Engineer: The target is a phosphatidylethanolamine-binding protein from Acetobacteraceae: MGVMTVTLAMAPGPGFPEGSPAHRYILALALDGDGRPDAPAWIADEEPWPAMRIRPGETDIRGDVQYDEDSGWSLRFFNQADDRSDAPATGLTVHETLRPGAYVTVNEPEGEARSFRVVGVEAV

The starting design is an 82-residue minibinder: MIKSYTVTDPALAARILRAVRRGLDALVREEFPDIEVEFERDGDSLVIIYDMSLVDPDDPDIDPFQEQKAFLRSVRKLAEAQ

In silico complex, binder last:
């Protein structure tokens, strides 16, 4: 099975009482039998799993999905002159099967953790 | 810094460990000379303990995140070394 495109949109929360459909993450993820990001598949895949961050009024930023057994899943974005520096990662906490309507916690380095809602899971 | 990754699939863990016992981990060590590795069995799982302290994060030719991933993939490929 190849990677799926998982689209996240900002759920209701502080500063955004109705959420924000324009605040998005688009992630390439292989999902395991429980519908969660598949760490063995990530390790086995020679190709990066792309990520994109979309914010209103800002240029979309590209990156990739990372896994570490101690810190879990995260996103690394290449939005600086030296993308190989230790730029702060965006943490992903997956609480449940990734299907439309599920929630994911996104820990952005410049702010508080925020809930994002899965709005699509599509075959690539 | 010392890191770990746990192979929880018992069949995969056993195949990697068999390859290590045959000395085939030398291929991984040769490909990644700056990553120290040890293999420990934990029940039916295999714990890969590795130290990336010698991987220079400031080397413009090395992306440490890609190095870590490639290393772990090379270890898993030992299961295919039969």
């Amino acid at each position: 099975m190849g990677v799926m495109t998982v689209t996240l949109a900002m759920a209701p929360g502080p500063g955004f009482p109705e959420g924000s459909p324009a605040h998005r993450y688009i992630l390439a993820l292989a999902l395991d039998g429980d519908g969660r990001p598949d760490a063995p598949a990530w390790i086995a895949d020679e190709e990066p799993w792309p990520a994109m961050r979309i914010r209103p009024g800002e240029t979309d930023i590209r990156g990739d999905v990372q896994y570490d057994e101690d810190s879990g899943w995260s996103l690394r974005f290449f939005n600086q002159a030296d993308d190989r520096s230790d730029a702060p990662a965006t943490g992903l906490t997956v609480h449940e099967t990734l299907r439309p309507g599920a929630y994911v916690t996104v820990n952005e380095p410049e702010g508080e953790a925020r809930s994002f809602r899965v709005v699509g899971v599509e075959a690539v | 810094m010392i890191k770990s990754y746990t192979v929880t699939d018992p069949a995969l863990a056993a195949r990697i460990l068999r390859a290590v016992r045959r000395g085939l981990d030398a291929l991984v060590r040769e490909e990644f000379p700056d990553i120290e590795v040890e293999f420990e069995r934990d029940g039916d799982s295999l714990v890969i303990i590795y130290d990336m302290s010698l991987v220079d994060p400031d080397d413009p030719d090395i992306d440490p995140f890609q190095e870590q991933k490639a290393f772990l993939r090379s270890v898993r490929k030992l299961a295919e070394a039969q």

How does it sit?

Analyst: All structures and binding outcomes here are computed predictions, not measurements. On the binder's first strand, K3 forms a salt bridge with target D68, S4 and T6 hydrogen-bond to target E69, and Y5 rests against target I43 and Y67. In a loop, binder D63 pairs with target R76. The binder's third helix supplies the rest, from F65 beside target Q66 to K77, which pairs with target E46.

Engineer: I'm considering ordering F65D. Does it bind better or worse than the start?

Analyst: Far worse, as predicted. Binder F65 lies against target Q66 and R76, and with aspartate there is no reliable pose. This design may depend on the ring's broad contact.

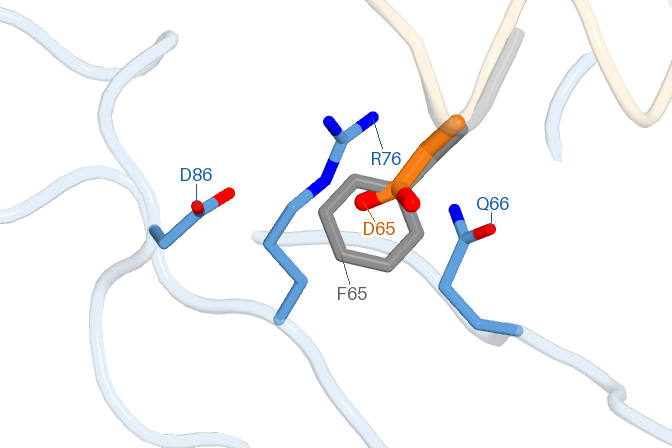
F65D overlaid on the earlier pose near target Q66 and R76, with the old side chain gray, the new one orange and target residues blue. Only one of the repeated predictions is pictured each time, with dashes for its possible hydrogen bonds; only those that persist from model to model count as bonds in the text.

Engineer: Is L72I a favourable change?

Analyst: No, it is predicted to be unfavourable. Binder L72, in the third helix, meets target I43, and the variant cannot be placed with confidence. Isoleucine is equally hydrophobic but branches nearer the backbone, so shape probably matters.

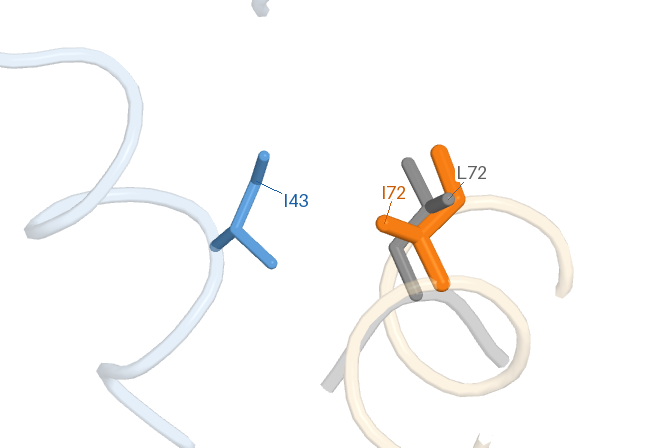
L72I beside target I43.

Engineer: How would you categorise K69N for affinity?

Analyst: Strongly affinity-reducing, in the prediction. From the third helix, binder K69 lies against target W42 and hydrogen-bonds to the backbone of target W42, D45 and E47. Asparagine gives no dependable pose, probably being too short to reach those carbonyls.

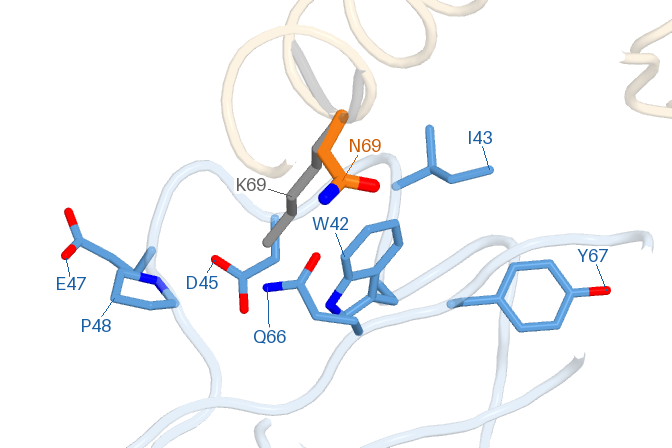
K69N overlaid on the earlier pose near target W42, D45 and E47.

Engineer: How would K69V change engagement with the target?

Analyst: It is expected to weaken it greatly, leaving no trustworthy pose. Valine's side chain cannot donate any of lysine's hydrogen bonds, and hydrophobic character alone appears to be no substitute.

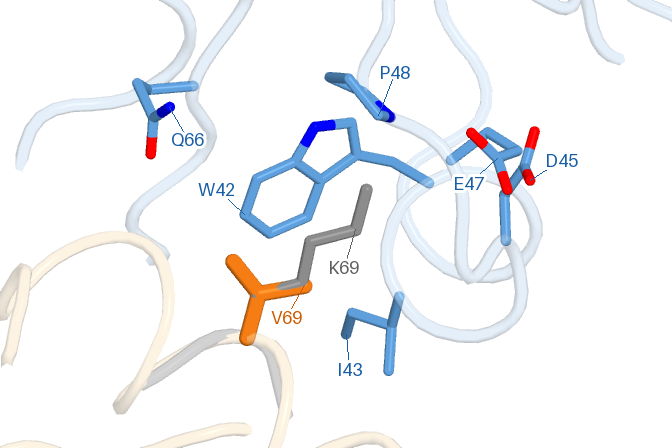
K69V overlaid on the earlier pose near target W42, D45 and E47.

Engineer: Does Y5R bind better or worse?

Analyst: Predicted binding drops sharply, so the start remains the best design so far. Binder Y5 covers target I43 and Y67, whereas the arginine variant has no settled placement. A flexible, charged side chain likely suits that hydrophobic patch poorly.

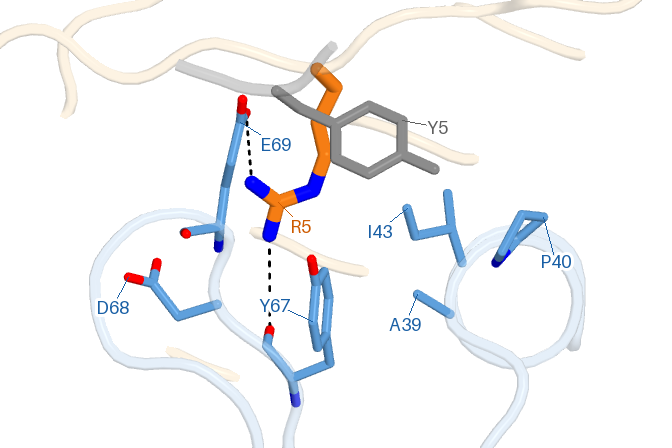
Y5R near target I43 and Y67.

Engineer: Are S4T and Q68K favourable together?

Analyst: Yes, highly favourable in the prediction, making this the best design so far. Binder T4 keeps serine's hydrogen bond to target E69. Where binder Q68 hydrogen-bonds to target D68, K68 forms a salt bridge and also bonds to the backbone of target Y67. Elsewhere, binder P57 gains a backbone hydrogen bond to target R84, and binder R73 bonds to the target's A44 backbone and pairs with its E46. The added charge pairing plausibly helps, but neither substitution is tested alone.

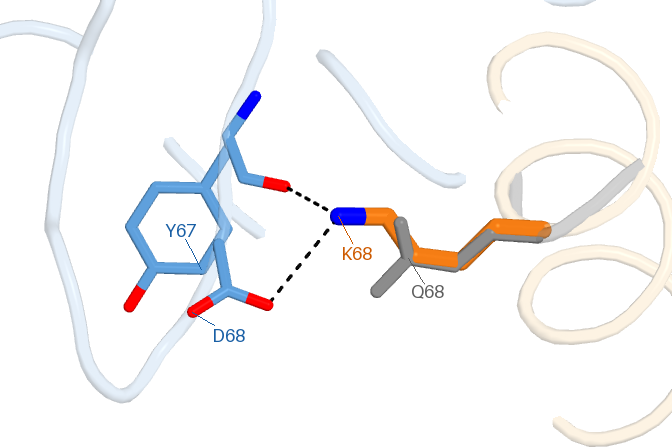
Q68K beside target Y67 and D68.

Engineer: On that design, does A79G enhance affinity, reduce it or neither?

Analyst: It is modelled as about neutral and is not kept. Neither residue at this third-helix position makes steady target contact. Binder R73 loses its new hydrogen bond and salt bridge, suggesting that they contribute little.

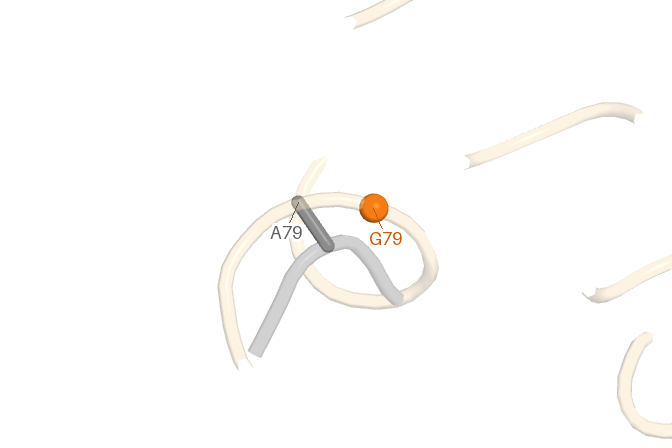
A79G, with no target residue close enough to draw.

Engineer: What does R76F in the binder do to engagement?

Analyst: It strengthens predicted engagement and is carried forward. Binder R76, in the third helix, only grazes target P40, I43 and A44, while phenylalanine settles against P40 and I43. A nonpolar side chain seems a better match there. Binder K77 also gains a salt bridge to target E46, as binder R73 loses its polar bonds to target A44 and E46.

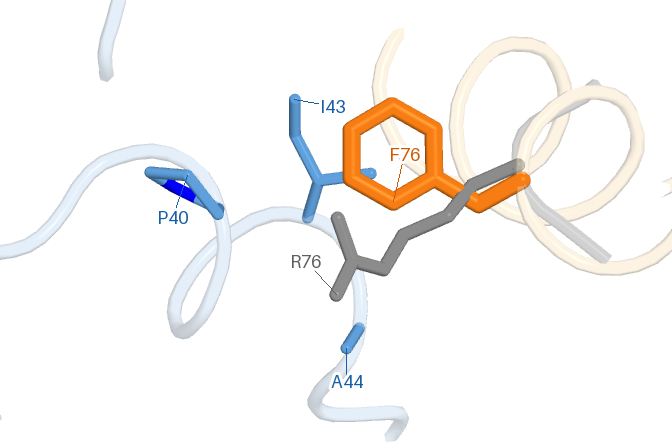
R76F near target P40, I43 and A44.

Engineer: Would a design adding I62M and D63H bind better or worse?

Analyst: Much worse, by prediction. In the binder's loop, I62 brushes target R84, while M62 has no steady contact. Binder H63 still touches target R76 but lacks aspartate's salt bridge. Binder T4 loses its bond to target E69 and binder F65 its contact with target R76, although binder K3 gains a salt bridge to target D70. The lost charge pair may matter, but the substitutions cannot be separated.

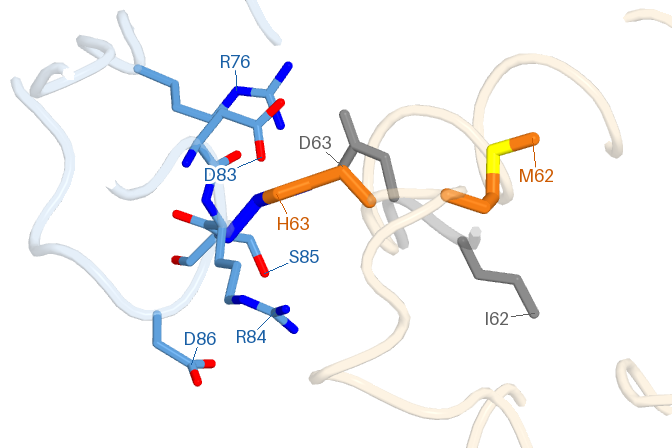
I62M and D63H near target R76 and R84.

Engineer: Is L72P with R73L favourable?

Analyst: No, the computed effect is very unfavourable. Binder L72 contacts target I43, and binder R73 lies along target I43, A44 and E46. The variant has no reliable pose. Proline may disrupt the third helix, and leucine removes a positive charge near target E46, so either could be responsible.

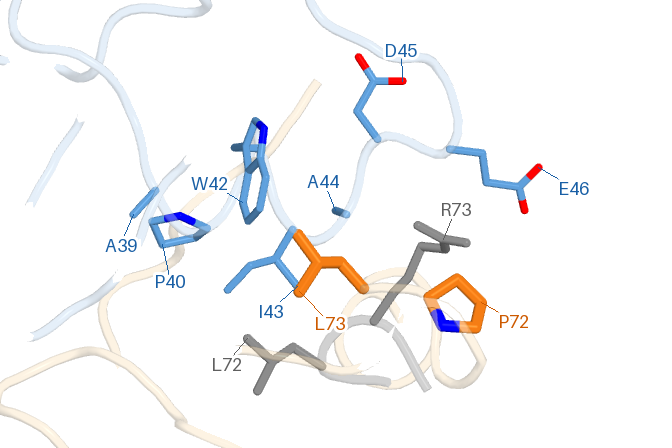
L72P and R73L overlaid on the earlier pose near target I43, A44 and E46.

Engineer: How would you categorise F65D on the best design so far?

Analyst: Affinity-enhancing in this prediction, and it is kept. Binder D65 retains the contacts with target Q66 and R76 and adds a salt bridge to that arginine. The same substitution fares far worse in the starting design. Perhaps S4T, Q68K and R76F now hold the binder well enough that the ring is dispensable and the charge can pay off.

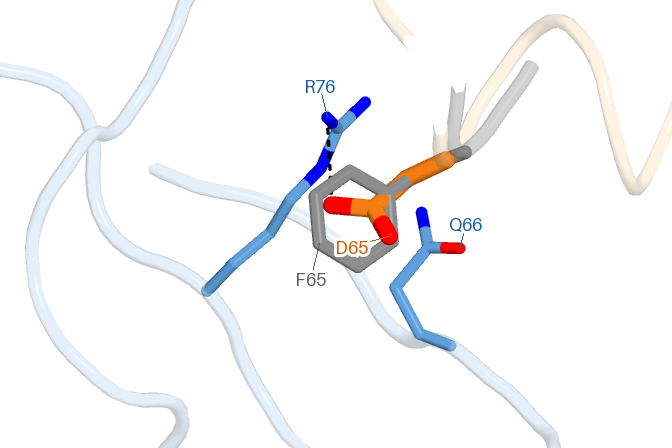
F65D beside target Q66 and R76.

Engineer: How would K69G change engagement?

Analyst: Modelled engagement weakens greatly, with no convincing placement. Glycine has no side chain to lie against target W42 or reach the backbone of target W42, D45 and E47, and it may also loosen the helix. As with asparagine and valine, losing lysine's reach and charge is the likely cost.

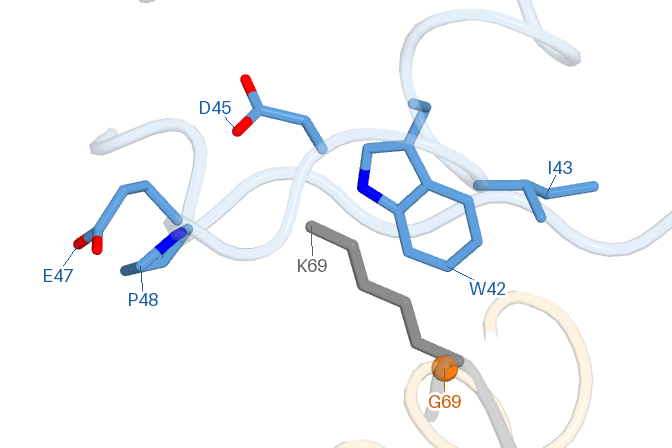
K69G overlaid on the earlier pose near target W42, D45 and E47.

Engineer: If I order F76V, should I expect better or worse binding?

Analyst: Neither; predicted binding is about the same, and binder F76 stays. The ring contacts target P40 and I43, while valine only skims I43. The gain from R76F may therefore owe more to replacing arginine with something nonpolar than to the ring's packing.

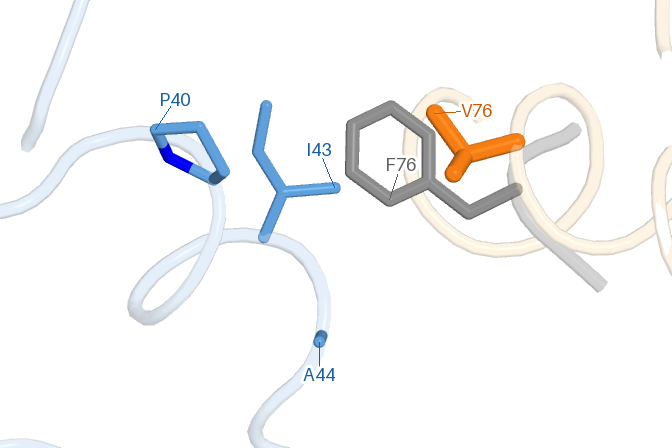
F76V near target P40, I43 and A44.

Engineer: Is D65Y a favourable substitution?

Analyst: No, it is predicted to be unfavourable. Tyrosine still lies against target Q66 and R76 but gives up the salt bridge, and a new one from binder K77 to target E46 does not compensate. In this background aspartate beats both aromatic residues, which points to its charge.

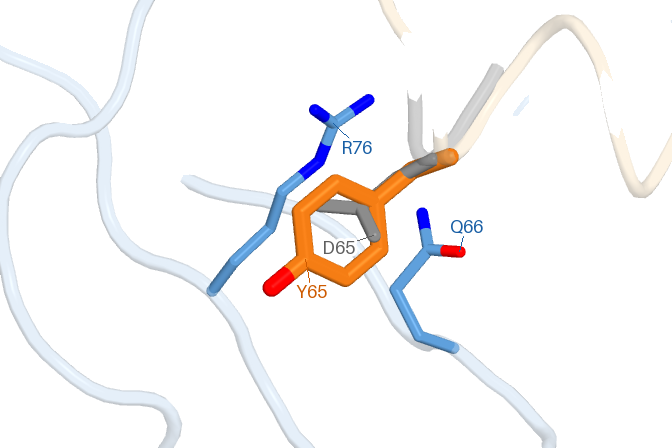
D65Y beside target Q66 and R76.

Engineer: Which affinity category does P57Q fall into?

Analyst: Roughly neutral, as computed, so proline stays. In its loop, binder P57 makes a backbone hydrogen bond to target R84, and glutamine has no lasting contact. That bond appears dispensable.

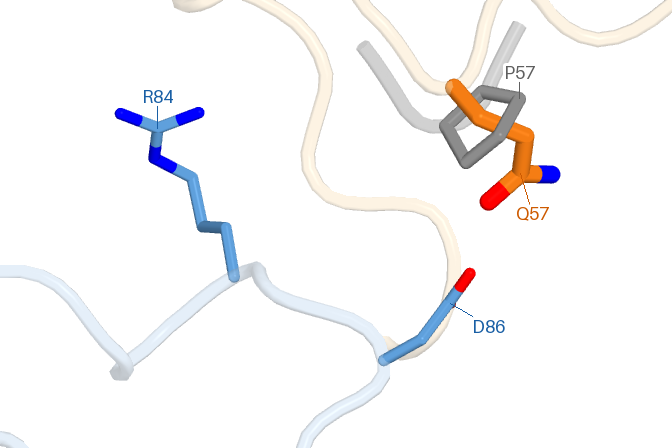
P57Q near target R84 and D86.

Engineer: What happens to engagement with Y5M?

Analyst: It is predicted to weaken severely. Tyrosine's packing against target I43 and Y67 gives way to an uncertain pose. Since hydrophobic methionine fares badly, as arginine does, the patch probably favors the broad, rigid ring.

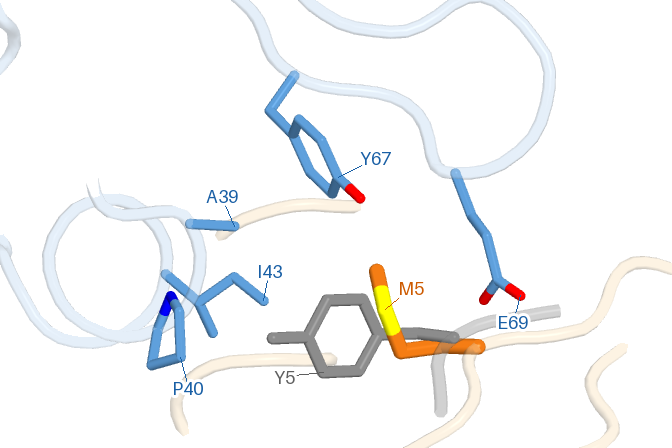
Y5M near target I43 and Y67.

Engineer: Does P57E bind better or worse than the best design so far?

Analyst: About the same in the prediction, and it is not kept. Glutamate loses the backbone hydrogen bond and only brushes target R84, forming no salt bridge despite their opposite charges.

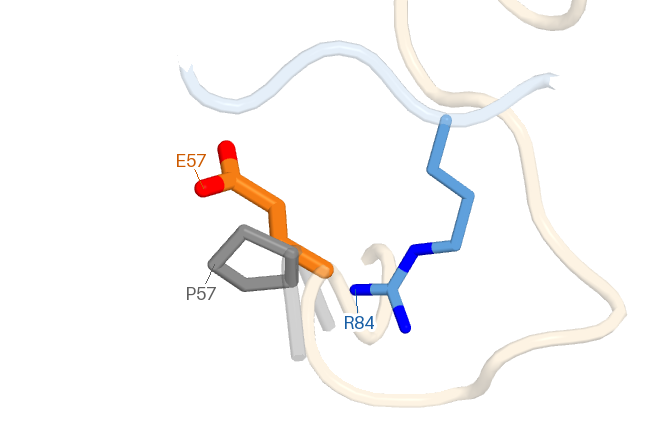
P57E beside target R84.

Engineer: Which design is best overall?

Analyst: The one carrying S4T, F65D, Q68K and R76F. It has a confidently modelled interface and is predicted to bind far better than the start: MIKTYTVTDPALAARILRAVRRGLDALVREEFPDIEVEFERDGDSLVIIYDMSLVDPDDPDIDPDQEKKAFLRSVFKLAEAQ

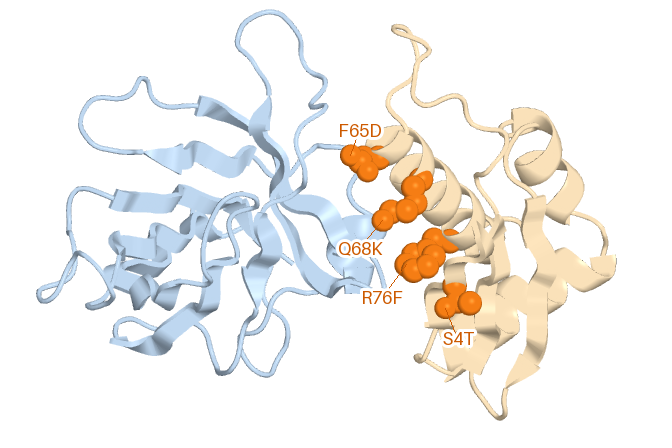
The final complex, with the target pale blue, the binder pale orange and side chains that differ from the start as orange spheres.

Engineer: What does this target want from a binder?

Analyst: The predictions favor nonpolar cover around target I43: tyrosine at binder position 5, leucine at 72, and phenylalanine or valine at 76. They strongly favor binder K69, which reaches the target's backbone at W42, D45 and E47.

Around that core they favor complementary charges, with binder K3 and K68 facing target D68, and binder D63 and D65 facing target R76, while binder T4 and T6 hydrogen-bond to target E69. T4 and K68 are supported only as a pair, and D65 helps only in the improved background. Binder positions 57 and 79 tolerate the substitutions tried, without gain.

The predictions argue against shortening binder K69, removing the ring at position 5 or moving the branch at 72, and against the pairs I62M with D63H and L72P with R73L.